A minibinder against a bacterial PDZ domain-containing protein

The target was a bacterial PDZ domain-containing protein, possibly a single domain of it. The binding site lay along its beta strands and neighboring loops, where exposed backbone and hydrophobic side chains were bordered by arginines.

Target sequence: MRTRLMTLLMLLPLPAVAGGGSASSLQWQQGEARLALHSTEGQIQVEAARPEGRFGVRRGDRILRVDDTPVYQIDHLSRALIDSPAARAYLLLRRERRLVSVAVDVDAWRQALDAPPPPPPPPPPPPPRP

Starting minibinder, 87 residues: QEFTLDLDEFLADVARPGASLEELRRALRRAKRAGRPGAEYSRDPGVRAVLEKYNRKKEESGATNDQYFEVMDDLIDIAIAAARAAQ

Here is the predicted structure of the unmutated complex.
Amino acid sequence: MRTRLMTLLMLLPLPAVAGGGSASSLQWQQGEARLALHSTEGQIQVEAARPEGRFGVRRGDRILRVDDTPVYQIDHLSRALIDSPAARAYLLLRRERRLVSVAVDVDAWRQALDAPPPPPPPPPPPPPRP
Amino acid sequence: QEFTLDLDEFLADVARPGASLEELRRALRRAKRAGRPGAEYSRDPGVRAVLEKYNRKKEESGATNDQYFEVMDDLIDIAIAAARAAQ
């Protein structure tokens, strides 16, 4: 029992899985759900969003505004969504040759934007002795 | 709820009427202040035709006024920037 408990504690549940962001990059994953964003030259591009219905965006979208607030870096996006008083926000997207307005779930986005940093990778196993 | 407008179609529409892009912007602002996209359209027939077309697209999609104004504001900004770059 105690050995299994220690093992379970060292194998913390998958919900503590990788999240992290900066002004230019966000990577978040929990199980099969994933959100990946990258900001280059003042444009936020979606690199991955799964499942699509959870975040309301698709790979290749560029996020231009949250409600009426222009966003150019990922921390602008984070602040606009974390500070939102509503359960939903509107994202203005550029999708190919179209402009798209989509209502998104603020709590789903906050979960990805506020995720704790990923745990450090385990050390590599020691090399075998000759 | 998603609301989508085609950029190329919009640019062609605003070029065809020959309407002032600044009057289009002002008419959209008047409609936004009234809280409805169909309110207080421009008396310029070209501008009115553009706004009425895109208000019908909003109505047909079931989009909210906020989604309509957000997308239309950006489309008009793109059109104004494109017109200035051509000078």

All structures and binding effects described here were model predictions, and experiments might show something different.

In the starting design, the binder's N-terminal segment paired with a target strand: binder Gln1, Phe3, Leu5 and Leu7 made backbone hydrogen bonds with target Ala103, Ser101, Leu99 and Arg97, respectively. The binder's fourth helix lay across target Tyr90, Leu92, Leu99 and Ser101. Each trial made substitutions in the working design, meaning the best design up to that point, and was compared with it.

In trial 1, variant D77N had much lower predicted affinity than the working design. Binder Asp77, in the fourth helix, had only grazed target Arg65, yet with asparagine there the binder could not be placed reliably. Asparagine has a similar shape but no charge, so the loss may have reflected weaker attraction to the arginine, which can act without close contact. Asp77 stayed.

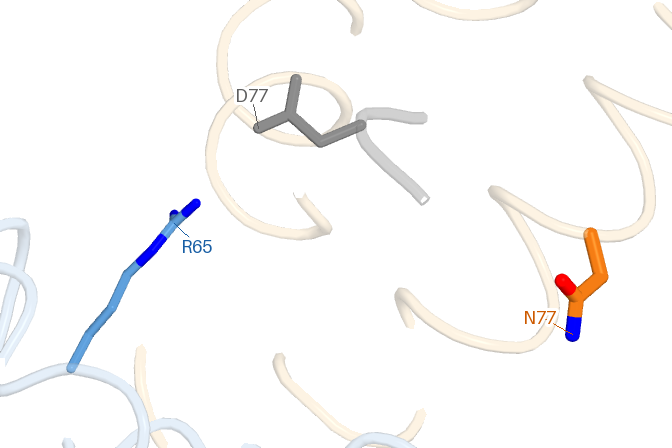
D77N laid onto the earlier design's pose, with the old side chain in gray, the new one in orange and target Arg65 in blue. Each close-up shows one of several predicted models, with close polar atoms joined by dashes; a bond that most other predictions lack is treated as absent in the text.

In trial 2, the computed effect of E2R+E70D on affinity was strongly detrimental. Glu2, in the binder's strand, had formed a salt bridge with target Arg95 and rested against Val100. Binder Glu70, in the fourth helix, had hydrogen-bonded to target Ser101 and the Leu92 backbone. The variant had no dependable binding arrangement and was dropped. Charge reversal beside an arginine, the shorter reach of aspartate, or both could have been responsible.

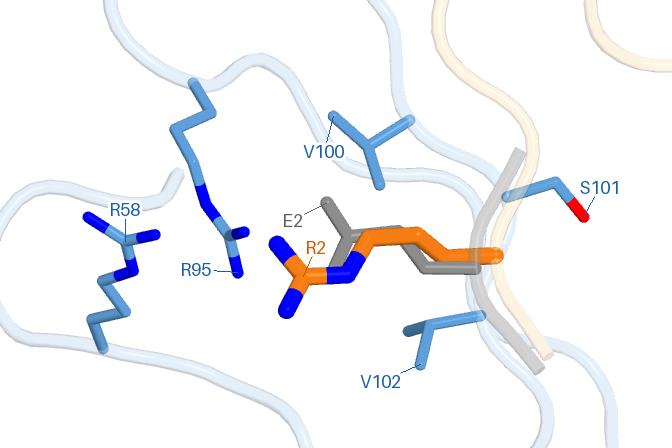
E2R with target Arg58, Arg95, Val100, Ser101 and Val102.

In trial 3, T64Y left the binder's modelled hold on the target far looser. Thr64, in a binder loop, had lightly touched target Tyr90, and the variant's position on the target was uncertain. A rigid aromatic ring may have been hard to accommodate, although so faint a contact explained little. Threonine was kept.

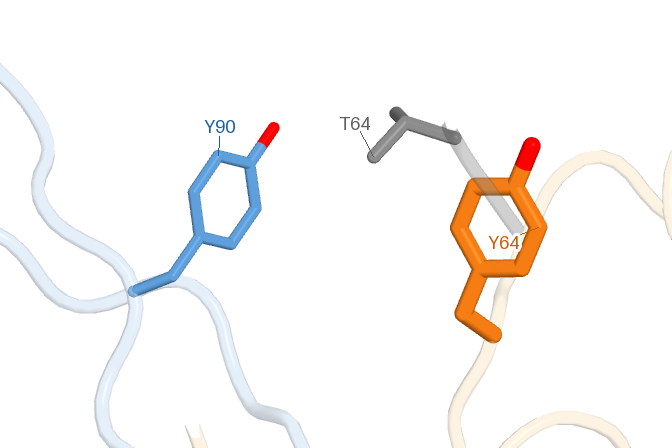
T64Y laid onto the earlier design's pose, beside target Tyr90.

In trial 4, F3Y+D74I was expected to lower affinity sharply. Binder Phe3 had paired through its backbone with target Ser101, while binder Asp74, in the fourth helix, had formed a salt bridge with target Arg65 and lain against Leu92 and Leu99. No convincing complex emerged, and the pair was discarded. The added hydroxyl in the strand or the bulky, branched isoleucine in the helix may have disturbed the fit, but their effects could not be separated.

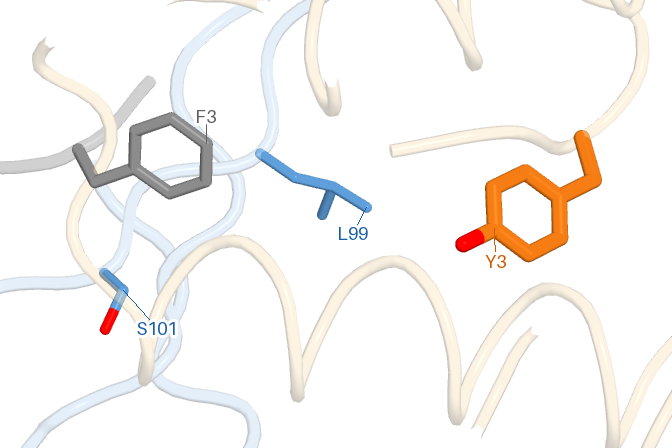
F3Y laid onto the earlier design's pose, with target Leu99 and Ser101.

In trial 5, the Q67Y variant was severely impaired in predicted binding. Binder Gln67, in the fourth helix, had nestled against target Tyr90 and Ser101 and hydrogen-bonded to the Ser101 backbone. With tyrosine, the binder had no well-defined placement. The ring probably could not reproduce the bond made by a slender, flexible amide, and glutamine remained.

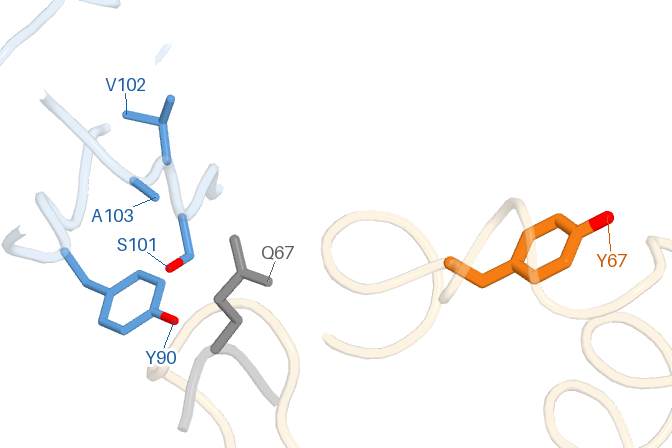
Q67Y laid onto the earlier design's pose, with target Tyr90, Ser101, Val102 and Ala103.

In trial 6, K32Y resulted in a gain of predicted affinity. Lys32, in the binder's second helix, had brushed target Asp68, and tyrosine made no consistent target contact. Elsewhere, a hydrogen bond to target Ser101 passed from binder Glu70 to binder Gln67. These contacts did not clearly explain the gain. K32Y entered the working design.

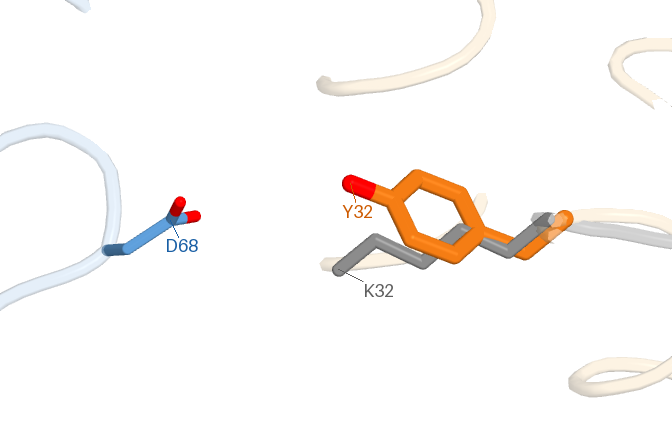
K32Y with target Asp68.

In trial 7, variant D74G had higher predicted affinity than the working design. Binder Asp74 gave up its salt bridge with target Arg65 and its packing against Leu92, and glycine only skimmed that surface. However, binder Val71 now reached target Leu99, binder Glu2 reached target Val102, and binder Glu70 recovered its bond to target Ser101. Hydrogen bonds from binder Gln1 to target Ala103 and from binder Gln67 to the target Ser101 side chain were lost. Glycine usually destabilizes a helix, but here removing the side chain may have let the helix settle more favorably on the target. D74G was carried forward.

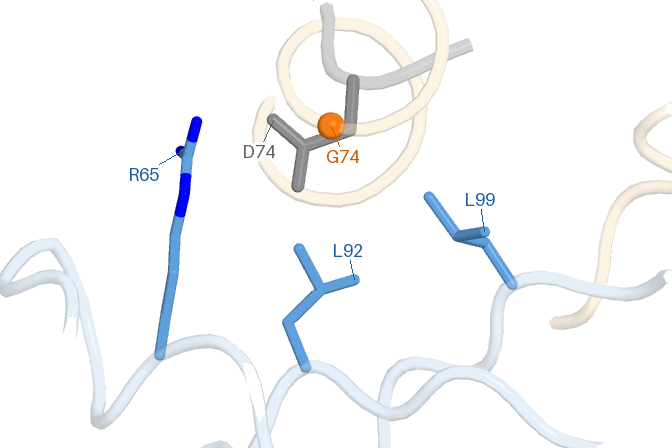
D74G with target Arg65, Leu92 and Leu99.

In trial 8, the effect of L5Y+V71I on modelled affinity was highly detrimental. Binder Tyr5 preserved the backbone bond with target Leu99. In the fourth helix, Ile71 still touched target Leu92 and Leu99 but met Val100 in place of Ser101, while binder Thr4 lost contact with target Arg98. Both substitutions added bulk, which suggested crowding, though neither could be blamed individually. Neither was retained.

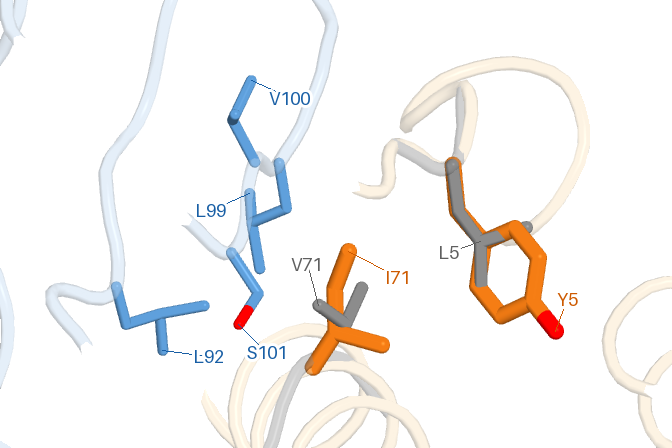
L5Y+V71I with target Leu92, Leu99, Val100 and Ser101.

In trial 9, D66P left the predicted hold on the target much looser. Binder Asp66 had no persistent target contact in the working design, yet the proline variant could not be positioned with any certainty. Proline restricts the backbone and lacks an amide hydrogen, so it may have distorted this part of the fourth helix. Asp66 stayed.

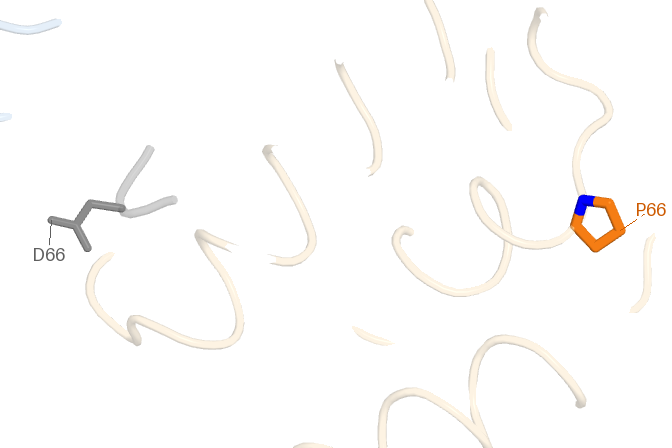
D66P laid onto the earlier design's pose, with no target residue close enough to be drawn.

In trial 10, Y32H was expected to leave affinity essentially intact. Binder Tyr32 was at most in glancing contact with target Asp68, and histidine found no regular partner. The earlier gain at this position therefore seemed not to require tyrosine specifically. The working design kept Tyr32.

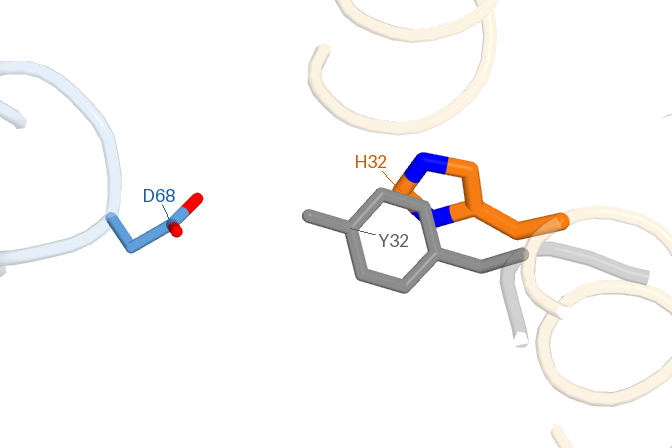
Y32H with target Asp68.

In trial 11, the D8I variant was greatly impaired in computed binding. Asp8, in the binder's first helix, had formed a salt bridge with target Arg97, and the variant gave no trustworthy complex. Isoleucine cannot pair with a charged group, so the lost bridge was a likely cause. Aspartate was retained.

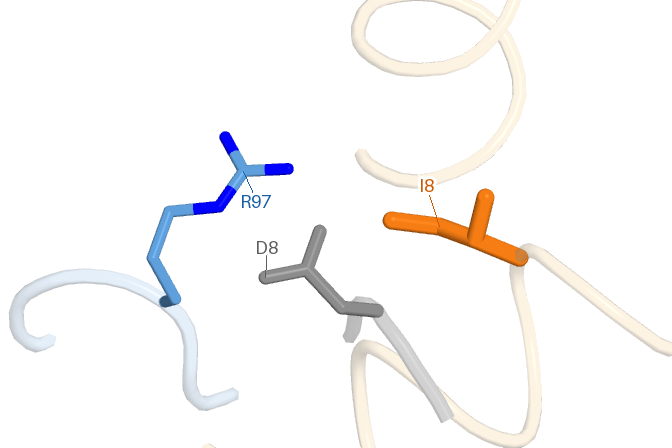
D8I laid onto the earlier design's pose, beside target Arg97.

In trial 12, L7E+E70Q brought a gain in predicted affinity. Leu7, in the binder's first helix, had leaned on target Arg97 and bonded to its backbone. Glutamate kept that bond, lay against target Arg94, Arg97 and Arg98, and formed salt bridges with Arg94 and Arg97. Binder Gln70 preserved the contacts of Glu70 with target Leu92 and Ser101, adding packing against Tyr90 and hydrogen bonds to the backbones of target Asp67 and Tyr90. Binder Thr64 and Asp66 also engaged target Tyr90, and binder Ile78 reached target Arg94.

Both changes made chemical sense: an acid complements an arginine cluster, and an amide can donate hydrogen bonds to backbone carbonyls, which a carboxylate cannot. Neither was tried alone, so the credit belonged to the pair, and both joined the working design.

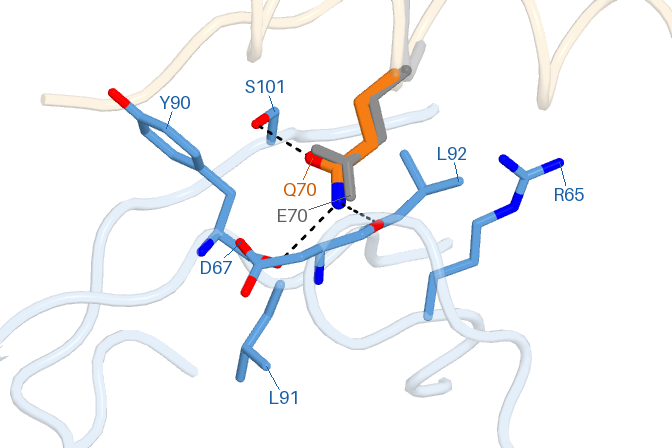
E70Q with target Arg65, Asp67, Tyr90, Leu91, Leu92 and Ser101.

In trial 13, variant D66V had predicted affinity similar to that of the working design. Valine rested against target Tyr90 as binder Asp66 had, although binder Thr64 lost its hydrogen bond to that tyrosine. Charge at position 66 thus seemed dispensable, consistent with a backbone explanation for the proline result. Valine was not adopted.

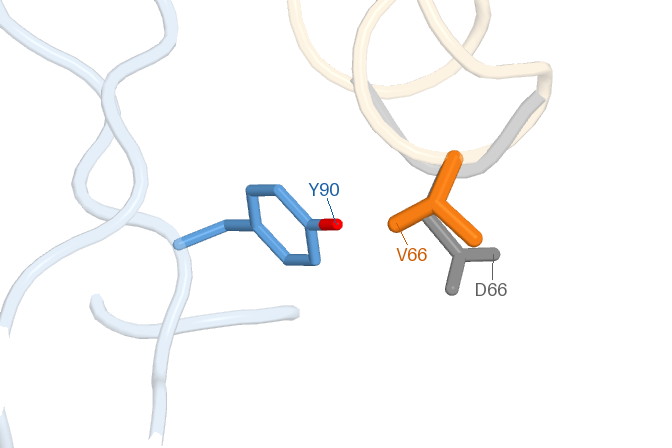
D66V with target Tyr90.

In trial 14, E2G had no appreciable effect on computed affinity. Binder Glu2 lost its salt bridge with target Arg95 and its packing against Val100 and Val102, leaving glycine in marginal contact with target Ser101 and Val102. This bridge apparently contributed little overall, though removing a charge is a milder test than reversing it. Glu2 remained.

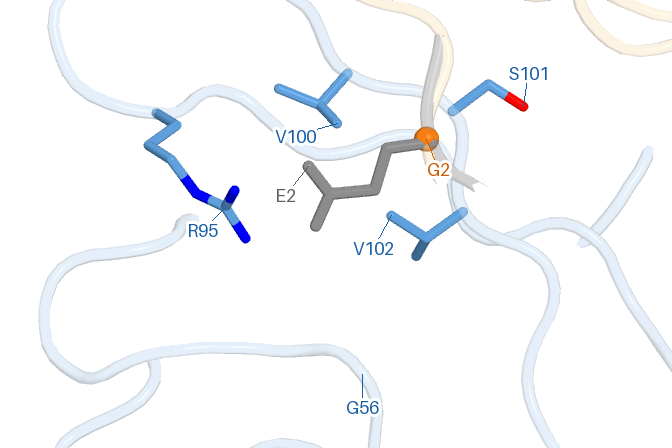
E2G with target Gly56, Arg95, Val100, Ser101 and Val102.

In trial 15, T64R left the modelled hold about as it was. Arginine hydrogen-bonded to target Tyr90 as threonine had, while binder Val71 lost contact with target Leu99. A flexible side chain may have suited this binder loop better than tyrosine did, although tyrosine had been tried in an earlier working design. Thr64 stayed.

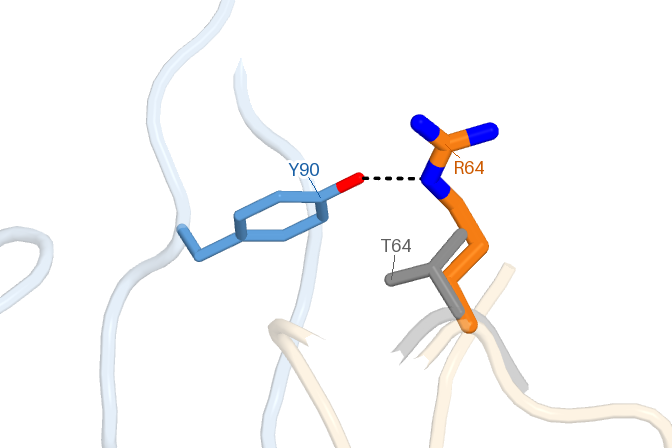
T64R with target Tyr90.

In trial 16, L5V was expected to leave affinity largely intact. Valine maintained the binder's backbone bond with target Leu99, although binder Val71 no longer touched that residue. Valine suits beta strands, and a contact made through the backbone could plausibly tolerate a smaller side chain. Leucine was kept.

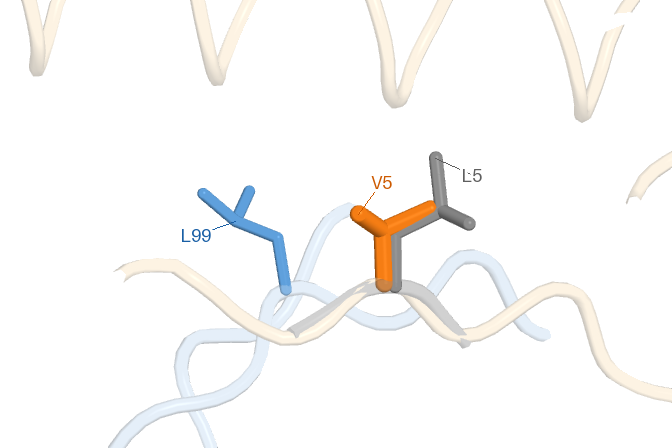
L5V with target Leu99.

In trial 17, the Q1V variant was practically unchanged in predicted binding. Binder Gln1 was again making its backbone bond with target Ala103 in the working design, whereas valine only brushed target Ser101, Val102 and Ala103. Chain ends often fray, which may explain why this bond mattered little. Gln1 remained.

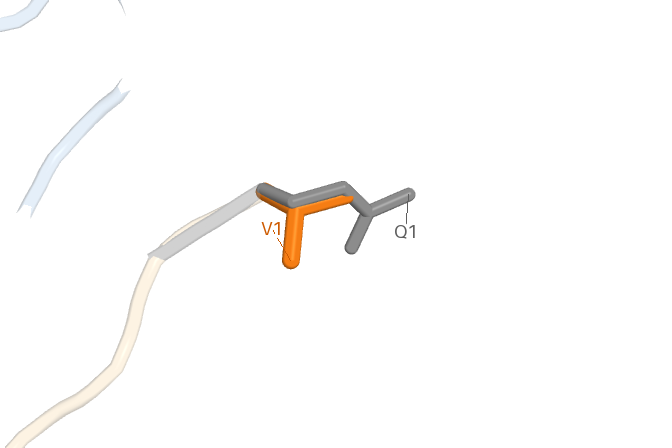
Q1V, with no target residue near enough to be drawn.

In trial 18, D77E resulted in neither a clear gain nor a clear loss of predicted affinity. Binder Asp77 by now formed a salt bridge with target Arg65, and glutamate preserved it. Together with D77N, this suggested that negative charge mattered more here than side-chain length. Asp77 was retained.

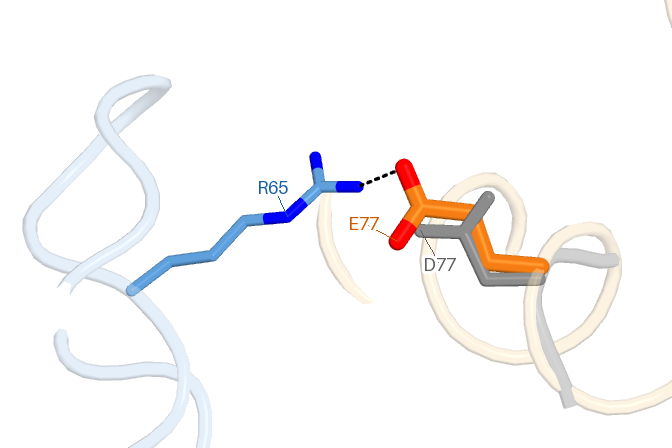
D77E with target Arg65.

The best design overall was the one from trial 12, carrying L7E+K32Y+E70Q+D74G. Its predicted binding was far better than that of the start, and its interface was modelled with confidence.

Final sequence: QEFTLDEDEFLADVARPGASLEELRRALRRAYRAGRPGAEYSRDPGVRAVLEKYNRKKEESGATNDQYFQVMDGLIDIAIAAARAAQ

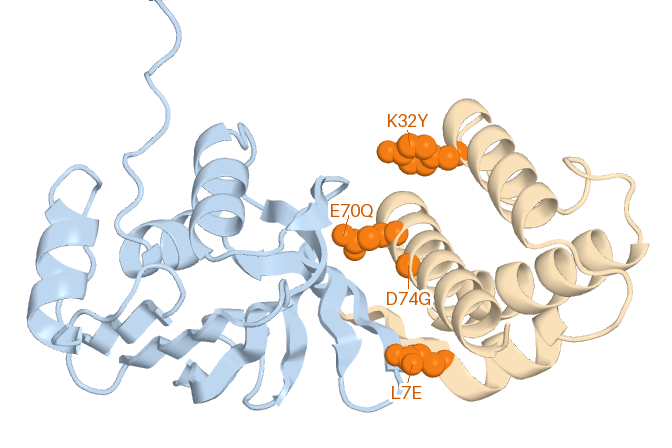
The whole final complex, with the target in pale blue, the binder in pale orange and the side chains that differ from the start as orange spheres.

Taken together, the predictions favored a binder that paired its backbone with the target through positions 3, 5 and 7 and offered acids to the surrounding arginines. Binder Glu7 met target Arg94 and Arg97, binder Asp8 met Arg97, and binder Asp73 and either acid at 77 met target Arg65. Along the fourth helix, they favored glutamines at 67 and 70 for hydrogen bonds to target backbone, glycine at 74, and hydrophobic Val71, Leu75 and Ile78 over target Leu99. Tyrosine or histidine was preferred to lysine at binder position 32, for unclear reasons, while positions 1 and 2 tolerated smaller, uncharged residues.

The predictions argued against removing the binder's negative charge at 8 or 77, placing tyrosine at 64 or 67, or putting proline at 66. They also disfavored E2R+E70D, F3Y+D74I and L5Y+V71I, although those warnings applied only to each pair as a whole.